# Nanobody design against a PIN domain-containing protein from Actinomycetes

Target sequence: MRNVIFLDTSVVCNIIPVPGLDQNSEEIKLEMANQMKSGTDFILPITTVIETGNHIAQVPNGDLRRTTAERFRSTLQMVIEGKAPWILHDIPWDKDFLMRFLAGAGTGSTYVEHATSQVGAGDLCILTEREQYADRTGINAGIWTLDRGLDAYNL

Starting nanobody, numbered sequentially along the chain: QVQLQESGGGLVQPGGSLRLSCAASGRDATINAMSWFRQAPGKEREFVAVAIGVPDLTFYADSVQGRFTVSRDDAKNTVYLQMNSLKPEDTAVYYCAILVFTGDRPRADYWGQGTQVTVSA

Backbone model:
Amino acid sequence: MRNVIFLDTSVVCNIIPVPGLDQNSEEIKLEMANQMKSGTDFILPITTVIETGNHIAQVPNGDLRRTTAERFRSTLQMVIEGKAPWILHDIPWDKDFLMRFLAGAGTGSTYVEHATSQVGAGDLCILTEREQYADRTGINAGIWTLDRGLDAYNL
Amino acid sequence: QVQLQESGGGLVQPGGSLRLSCAASGRDATINAMSWFRQAPGKEREFVAVAIGVPDLTFYADSVQGRFTVSRDDAKNTVYLQMNSLKPEDTAVYYCAILVFTGDRPRADYWGQGTQVTVSA
């Protein structure tokens, strides 16, 4: 049985690591190693890339910002080449994606309801991507996050 | 193309130590995940350890956890396996491999020729 987990921004920031957002780095790296030993596949969503990049751009110290960006660039290059243990999920940005997003990605709440409750669009995009993944593959992927809002839908 | 050359194997007494090296060569090769496997006579090849550069991760088979340490020297495209507290059951041919991750289970794309480790009284 294949186990699949979507990586959110809080996890990736600990792995890179991003200064100021890396308080759980040792714990998260250990858990990732354990999951890999169990045969888990990790998916890197586009919104995680965007949000991690935004956090890196806000690192206050210019030298740290540059070296962190270089680590992130190198990580993404290895993912592109199939040499890192994170998989790209090729999701078309199309009508089906947006329809699912607006309907709330199967959470029982619409986009408007989520936004009203201060749930970010990036989180809802990850949930939308997971719903499409489940429909295409039959696999109910997990979401690995330290964020309480996104973790509530990790079922 | 990438070529892998293992070295450092040999005969050692129980409780002893050995350090294996695996040097990678090849034009334009970017090497991220280098791993060690081993194969005892009559047994299947089994995973021992892996060093992933990006993200920076290492992990080990349960049978060697705490006794073996994997490390890398990116400047030399070399991975090392420090083997301490060696036991007779560690006797095997040790291979290094480059792993790739393409949406399925990790696969080894390139293998070295292997180096023999023998642990006996």
């Amino acid at each position: 049985m294949r186990n699949v987990i979507f990586l959110d921004t809080s996890v990736v920031c600990n792995i890179i690591p991003v200064p100021g957002l890396d308080q759980n780095s040792e714990e998260i790296k250990l858990e990732m190693a354990n999951q890999m030993k169990s045969g888990t596949d990790f998916i890197l969503p586009i919104t995680t890339v965007i949000e991690t990049g935004n956090h890196i751009a806000q690192v206050p110290n210019g030298d740290l910002r540059r070296t962190t960006a270089e680590r992130f660039r190198s990580t993404l290059q290895m993912v592109i080449e199939g040499k890192a243990p994170w998989i790209l999920h090729d999701i078309p940005w199309d009508k089906d994606f947006l329809m699912r997003f607006l309907a709330g990605a199967g959470t029982g709440s619409t986009y408007v309801e989520h936004a009203t409750s201060q749930v970010g669009a990036g989180d809802l995009c990850i949930l939308t991507e997971r719903e499409q993944y489940a429909d295409r593959t039959g696999i109910n992927a997990g979401i690995w996050t330290l964020d309480r809002g996104l973790d509530a839908y990790n079922l | 193309q990438v070529q892998l050359q293992e070295s450092g194997g040999g005969l050692v007494q129980p409780g002893g130590s050995l350090r294996l090296s695996c040097a990678a060569s090849g034009r334009d090769a970017t090497i991220n995940a280098m791993s060690w496997f081993r194969q005892a006579p009559g047994k299947e090849r089994e995973f021992v350890a892996v060093a992933i550069g990006v993200p920076d991760l290492t992990f080990y088979a349960d049978s060697v956890q705490g006794r073996f340490t994997v490390s890398r020297d990116d400047a030399k495209n070399t991975v090392y396996l420090q083997m301490n507290s060696l036991k007779p059951e560690d006797t095997a041919v040790y291979y290094c491999a480059i792993l790739v991750f393409t949406g399925d289970r990790p696969r080894a794309d390139y293998w070295g020729q292997g180096t023999q480790v023998t642990v006996s009284a």

All structures and binding effects described here are model predictions, and experiments might show otherwise.

## 1. A33E in CDR1

The starting design is the first reference. Its Ala33, which grazes target Lys83, undergoes the replacement A33E. The sequence containing A33E is predicted to bind more loosely and is discarded. No reliable pose emerges, so the cause is uncertain, but a long, charged side chain may not fit where a methyl group sat.

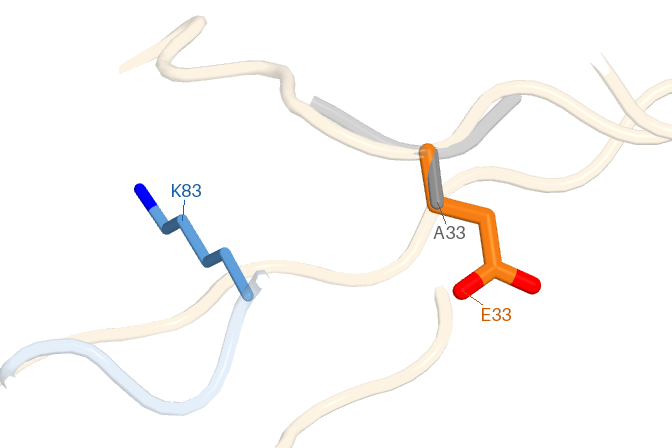
A33E near target Lys83, overlaid on the earlier pose, with the old side chain gray, the new one orange and target residues blue. Throughout, dashed lines are the polar contacts of just the one model drawn; the text goes by what most predictions agree on, which may be fewer bonds.

## 2. D104L in CDR3

D104L replaces a binder aspartate in faint contact with target Asp41. Modelled against the target, the variant shows essentially no change in affinity, and the reference stands. Leu104 only brushes target Arg2, while binder Thr30 loses its packing against target Met78. A hydrophobic group seems to find little to use here.

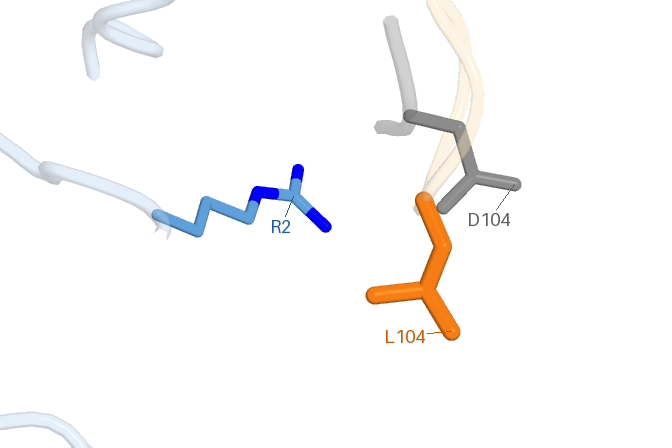
D104L beside target Arg2.

## 3. D56E, L57I and V100R in CDR2 and CDR3

This round combines D56E, L57I and V100R. Beforehand, binder Asp56 grazes target Lys29, Leu57 rests on target Lys29 and Met32, and Val100 skims target Gly82. The prediction flags a possible affinity gain, and all three replacements enter the reference.

Ile57 lies against the target helix at Met32 and Ala33, and binder Val54 gains contact with target Met78. Glu56 stays marginal to target Lys29, as does Arg100 to target Glu81 and Gly82. Hydrophobic packing may have improved, but no single replacement can be credited.

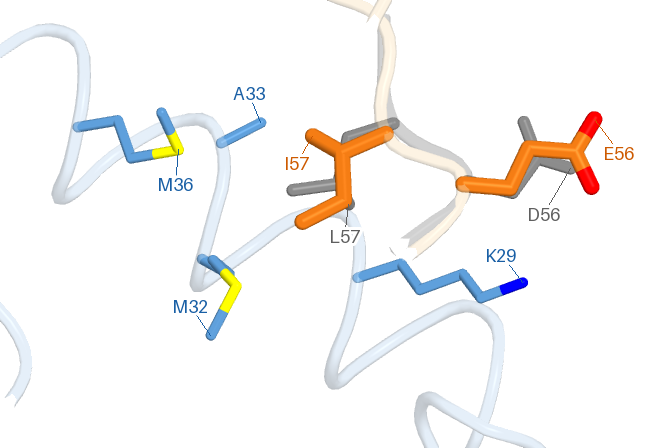
L57I and D56E with target Lys29, Met32, Ala33 and Met36.

## 4. P55L in CDR2

Binder Pro55 nestles against target Ile15, Pro85 and Trp86. The sequence containing P55L is expected to bind more loosely and is set aside. Leu55 keeps all three partners and adds a backbone hydrogen bond to target Lys29, and salt bridges form elsewhere, although binder Asp28 nears the like-charged target Glu81. The contacts do not readily explain the loss; proline's rigidity may help shape the loop.

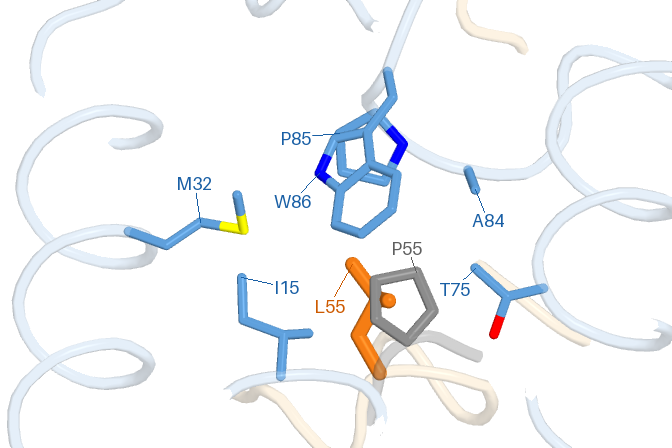
P55L among target Ile15, Pro85, Trp86 and neighbouring residues.

## 5. F101Q in CDR3

F101Q replaces a binder ring lying across target Lys83, Ala84 and Pro85, at a position that also makes a main-chain hydrogen bond with target Gly82. The variant shows a large loss in computed affinity and is rejected. It has no dependable pose, which suggests that a flexible polar amide cannot substitute for the broad nonpolar ring.

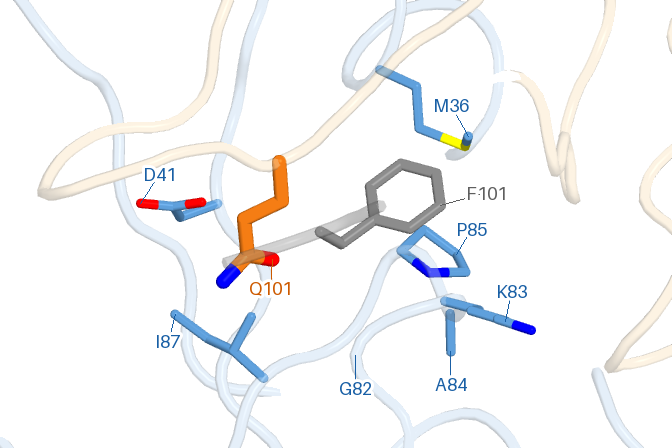
F101Q with the target's Gly82 to Pro85 loop, Met36, Asp41 and Ile87.

## 6. E56W in CDR2

Binder Glu56 has only a glancing contact with target Lys29. The model flags E56W as a possible affinity loss, so glutamate stays. Trp56 also just reaches that lysine. The replacement probably gives up a favourable charge without burying its large ring in return.

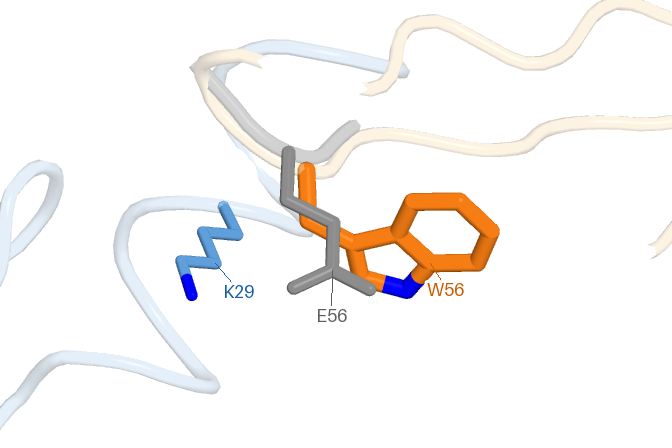
E56W beside target Lys29.

## 7. T30P in CDR1

The backbone of binder Thr30 hydrogen-bonds to target Lys83. The sequence containing T30P is predicted to bind about as tightly as the reference, which is retained. Pro30 lacks that bond and merely brushes target Met78. Binder Val54 also leaves Met78, and binder Gly103 loses its backbone bond to target Arg2. These contacts may contribute little, or proline's stiffness may offset their loss.

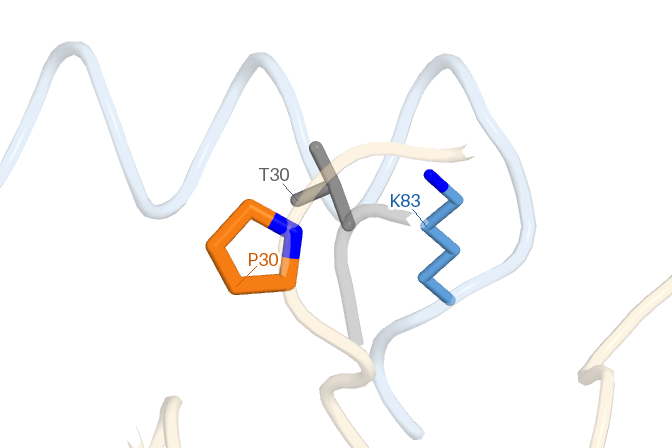
T30P near target Lys83.

## 8. F101I in CDR3

F101I puts a branched aliphatic group in place of the binder ring that covers target Lys83 to Pro85. Against the target, the variant shows a predicted loss in affinity and is dropped. Ile101 keeps only target Pro85, and the main-chain bond to target Gly82 disappears. Despite gains elsewhere, binder Ile52 loses target Met36 and Pro85, and binder Tyr60 loses its bond to target Lys37. Hydrophobicity alone appears insufficient without the ring's reach and shape.

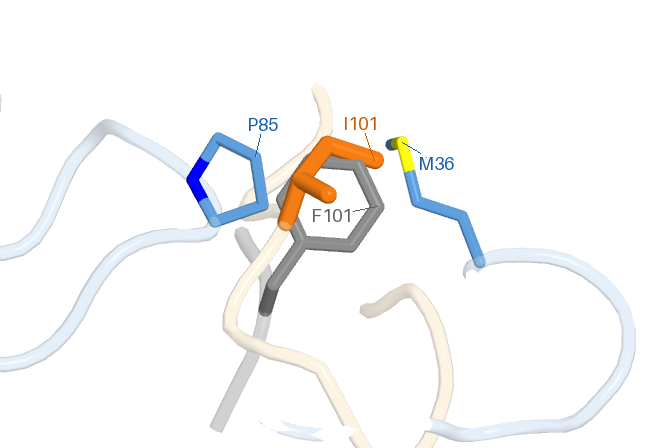
F101I with target Met36 and Pro85, the old binder overlaid on the new pose.

## 9. F59T in CDR2

Binder Phe59 leans on target Ala33, Met36 and Lys37, along one helix. The prediction for F59T points to a possible affinity gain, and the variant becomes the reference. Thr59 keeps Ala33 and Lys37 but not Met36, and binder Pro55 loses target Pro85. Fewer contacts do not explain a gain, though a small polar residue may sit more easily beside the lysine.

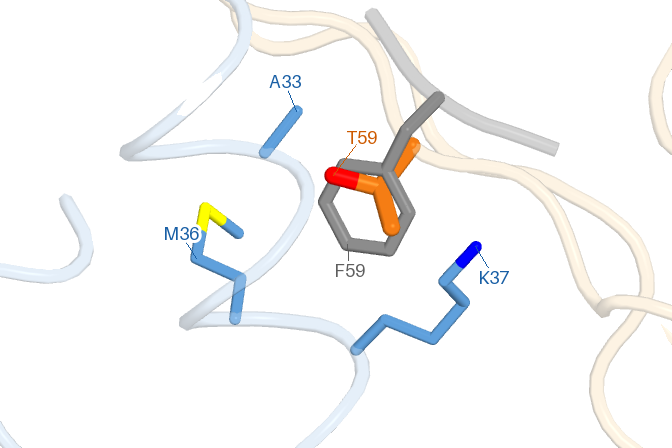
F59T against target Ala33, Met36 and Lys37.

## 10. T58F, F101M and G103Q in CDR2 and CDR3

T58F, F101M and G103Q are made together. Binder Thr58 skims target Ala33, Phe101 holds the target's Gly82 to Pro85 loop, and the Gly103 backbone bonds to target Arg2. The sequence containing all three is predicted to bind more loosely, and none is kept.

The pose shifts, and Phe58 finds no stable partner. Met101 keeps the Gly82 bond but lies on target Asp41, Pro85 and Ile87, while Gln103 bonds to the backbone of target Asp90. Binder Thr30 loses target Met78 and its bond to Lys83, and Thr59 loses target Lys37. The new contacts apparently fail to compensate, although the replacements cannot be judged separately.

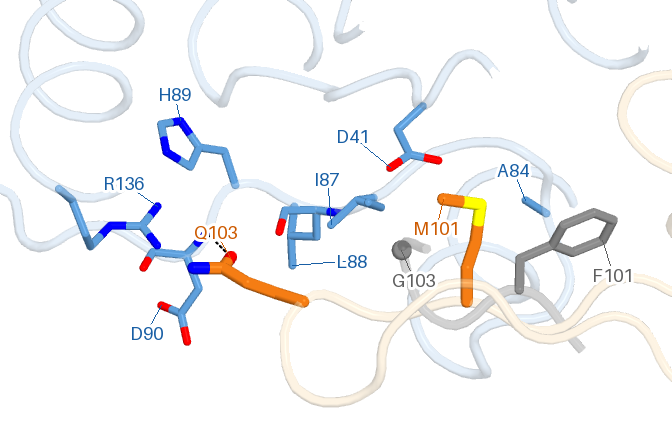
F101M and G103Q with target residues including Asp41, Ala84, Ile87 and Asp90.

## 11. N32T in CDR1

Binder Asn32 sits against target Met78 and Lys83 and hydrogen-bonds to the Lys83 backbone. Variant N32T shows a large loss in modelled affinity and is discarded. Thr32 keeps the bond and the Met78 contact but no longer rests on Lys83, which binder Arg100 now approaches with a like charge. Binder Thr30, Val54 and Ile57 each lose a contact. The shorter, branched residue may unsettle the fit of the neighbouring loops.

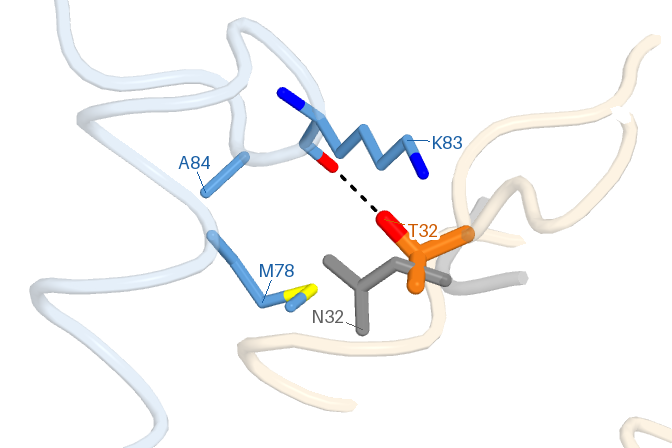
N32T with target Met78, Lys83 and Ala84.

## 12. F101G in CDR3

F101G removes the binder side chain spanning target Lys83, Ala84 and Pro85. The model flags a possible large affinity loss, so phenylalanine remains. No trustworthy pose is found. Glycine offers no packing surface and loosens the backbone, and the result supports the ring's role as an anchor.

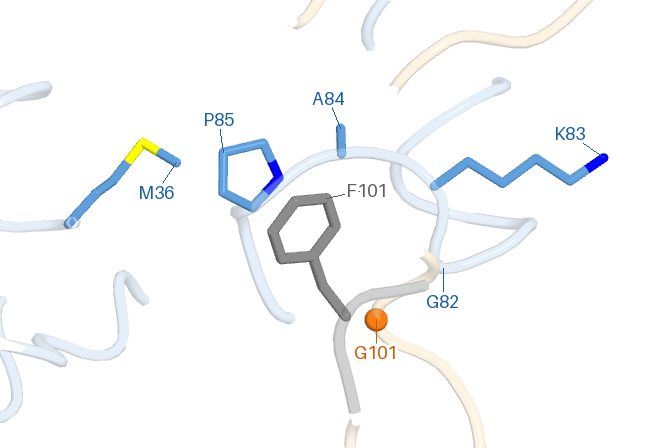
F101G with target Met36 and Gly82 to Pro85, overlaid on the earlier pose.

## 13. V54Y in CDR2

Binder Val54 meets a target helix at Ser74, Thr75 and Met78. The sequence containing V54Y is predicted to bind more tightly and becomes the reference. Tyr54 keeps Ser74 and Thr75 and exchanges Met78 for Arg71, while binder Glu56 forms a salt bridge with target Lys29. A long aromatic residue with a polar tip plausibly suits this partly polar surface, where it can lie along the arginine.

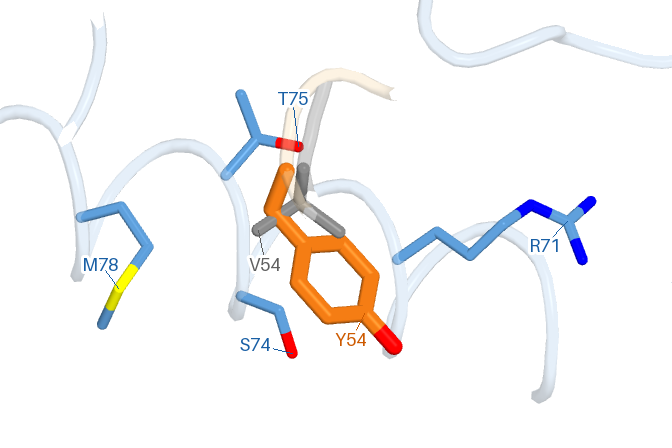
V54Y against target Arg71, Ser74, Thr75 and Met78.

## 14. P55T, T59V and R100S in CDR2 and CDR3

This round combines P55T, T59V and R100S. Binder Pro55 contacts target Ile15, Thr75 and Trp86, Thr59 contacts target Ala33 and Lys37, and Arg100 grazes target Glu81 and Gly82. The variant shows a large predicted loss in affinity, and the reference stands.

Thr55 retains only Ile15 and adds a backbone bond to target Lys29. Val59 adds target Met36, and Ser100 just reaches Gly82. Binder Thr30 and Asn32 both lose their hydrogen bonds to target Lys83. Losing proline may again matter, but this round does not isolate it.

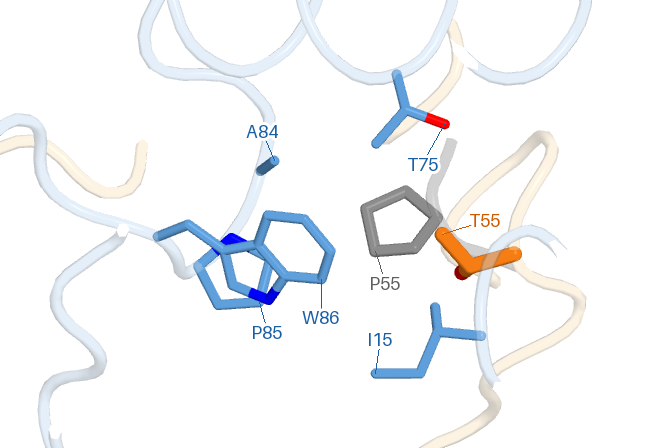
P55T with target Ile15, Thr75, Ala84, Pro85 and Trp86.

## 15. D104N in CDR3

Binder Asp104 lightly touches target Arg2 and Asp41. The prediction flags D104N as a possible affinity gain, and the replacement is kept. Asn104 settles against target Met36 and Thr40 and hydrogen-bonds to their backbones, while its own backbone bonds to target Asp41. Binder Thr59 also gains Met36. Leucine removed the charge in round 2 without benefit, so the likely advantage is the amide's ability to donate hydrogen bonds.

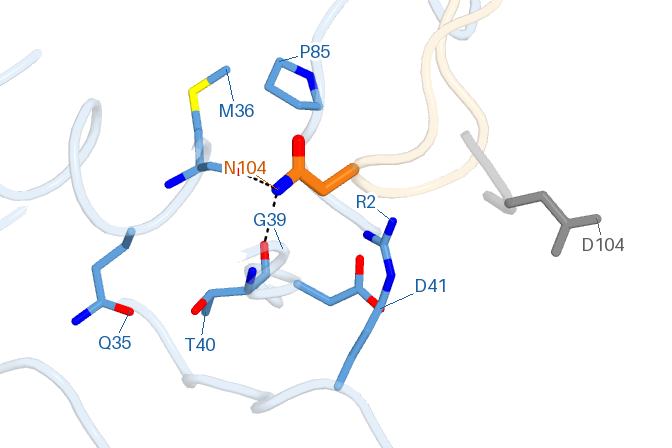
D104N with target Met36, Thr40, Asp41 and neighbours, the old binder overlaid on the new pose.

## The final design and what the target favours

The best design carries V54Y, D56E, L57I, F59T, V100R and D104N. It has a confidently modelled interface and is predicted to bind far better than the start.

Final sequence: QVQLQESGGGLVQPGGSLRLSCAASGRDATINAMSWFRQAPGKEREFVAVAIGYPEITTYADSVQGRFTVSRDDAKNTVYLQMNSLKPEDTAVYYCAILRFTGNRPRADYWGQGTQVTVSA

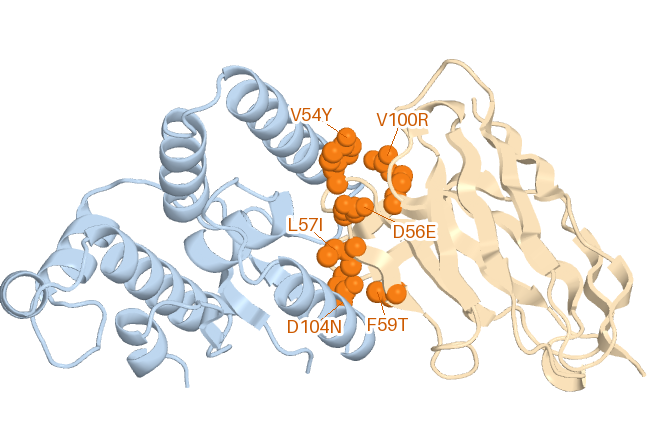
The final complex, with the target pale blue, the binder pale orange and side chains that differ from the start as orange spheres.

The predictions favour a binder that holds the target's Gly82 to Pro85 loop with the ring of Phe101 and the amide of Asn32. On the helices, they favour the aromatic Tyr54 against target Arg71, Ser74 and Thr75, and the compact Ile57 and Thr59 along target Lys29 to Lys37, although Ile57 was never tested alone. The rigid Pro55 suits the surface at target Trp86. Polar contacts complete the interface: binder Glu56 and Asp62 pair with target Lys29 and Lys37 respectively, and the neutral Asn104 bonds to the target backbone at Met36 and Thr40.

The predictions disfavour trading Phe101 for a small, polar or aliphatic residue, replacing Asn32 with threonine or removing Pro55. They also argue against glutamate at binder position 33 and against large rings at 56 and 59.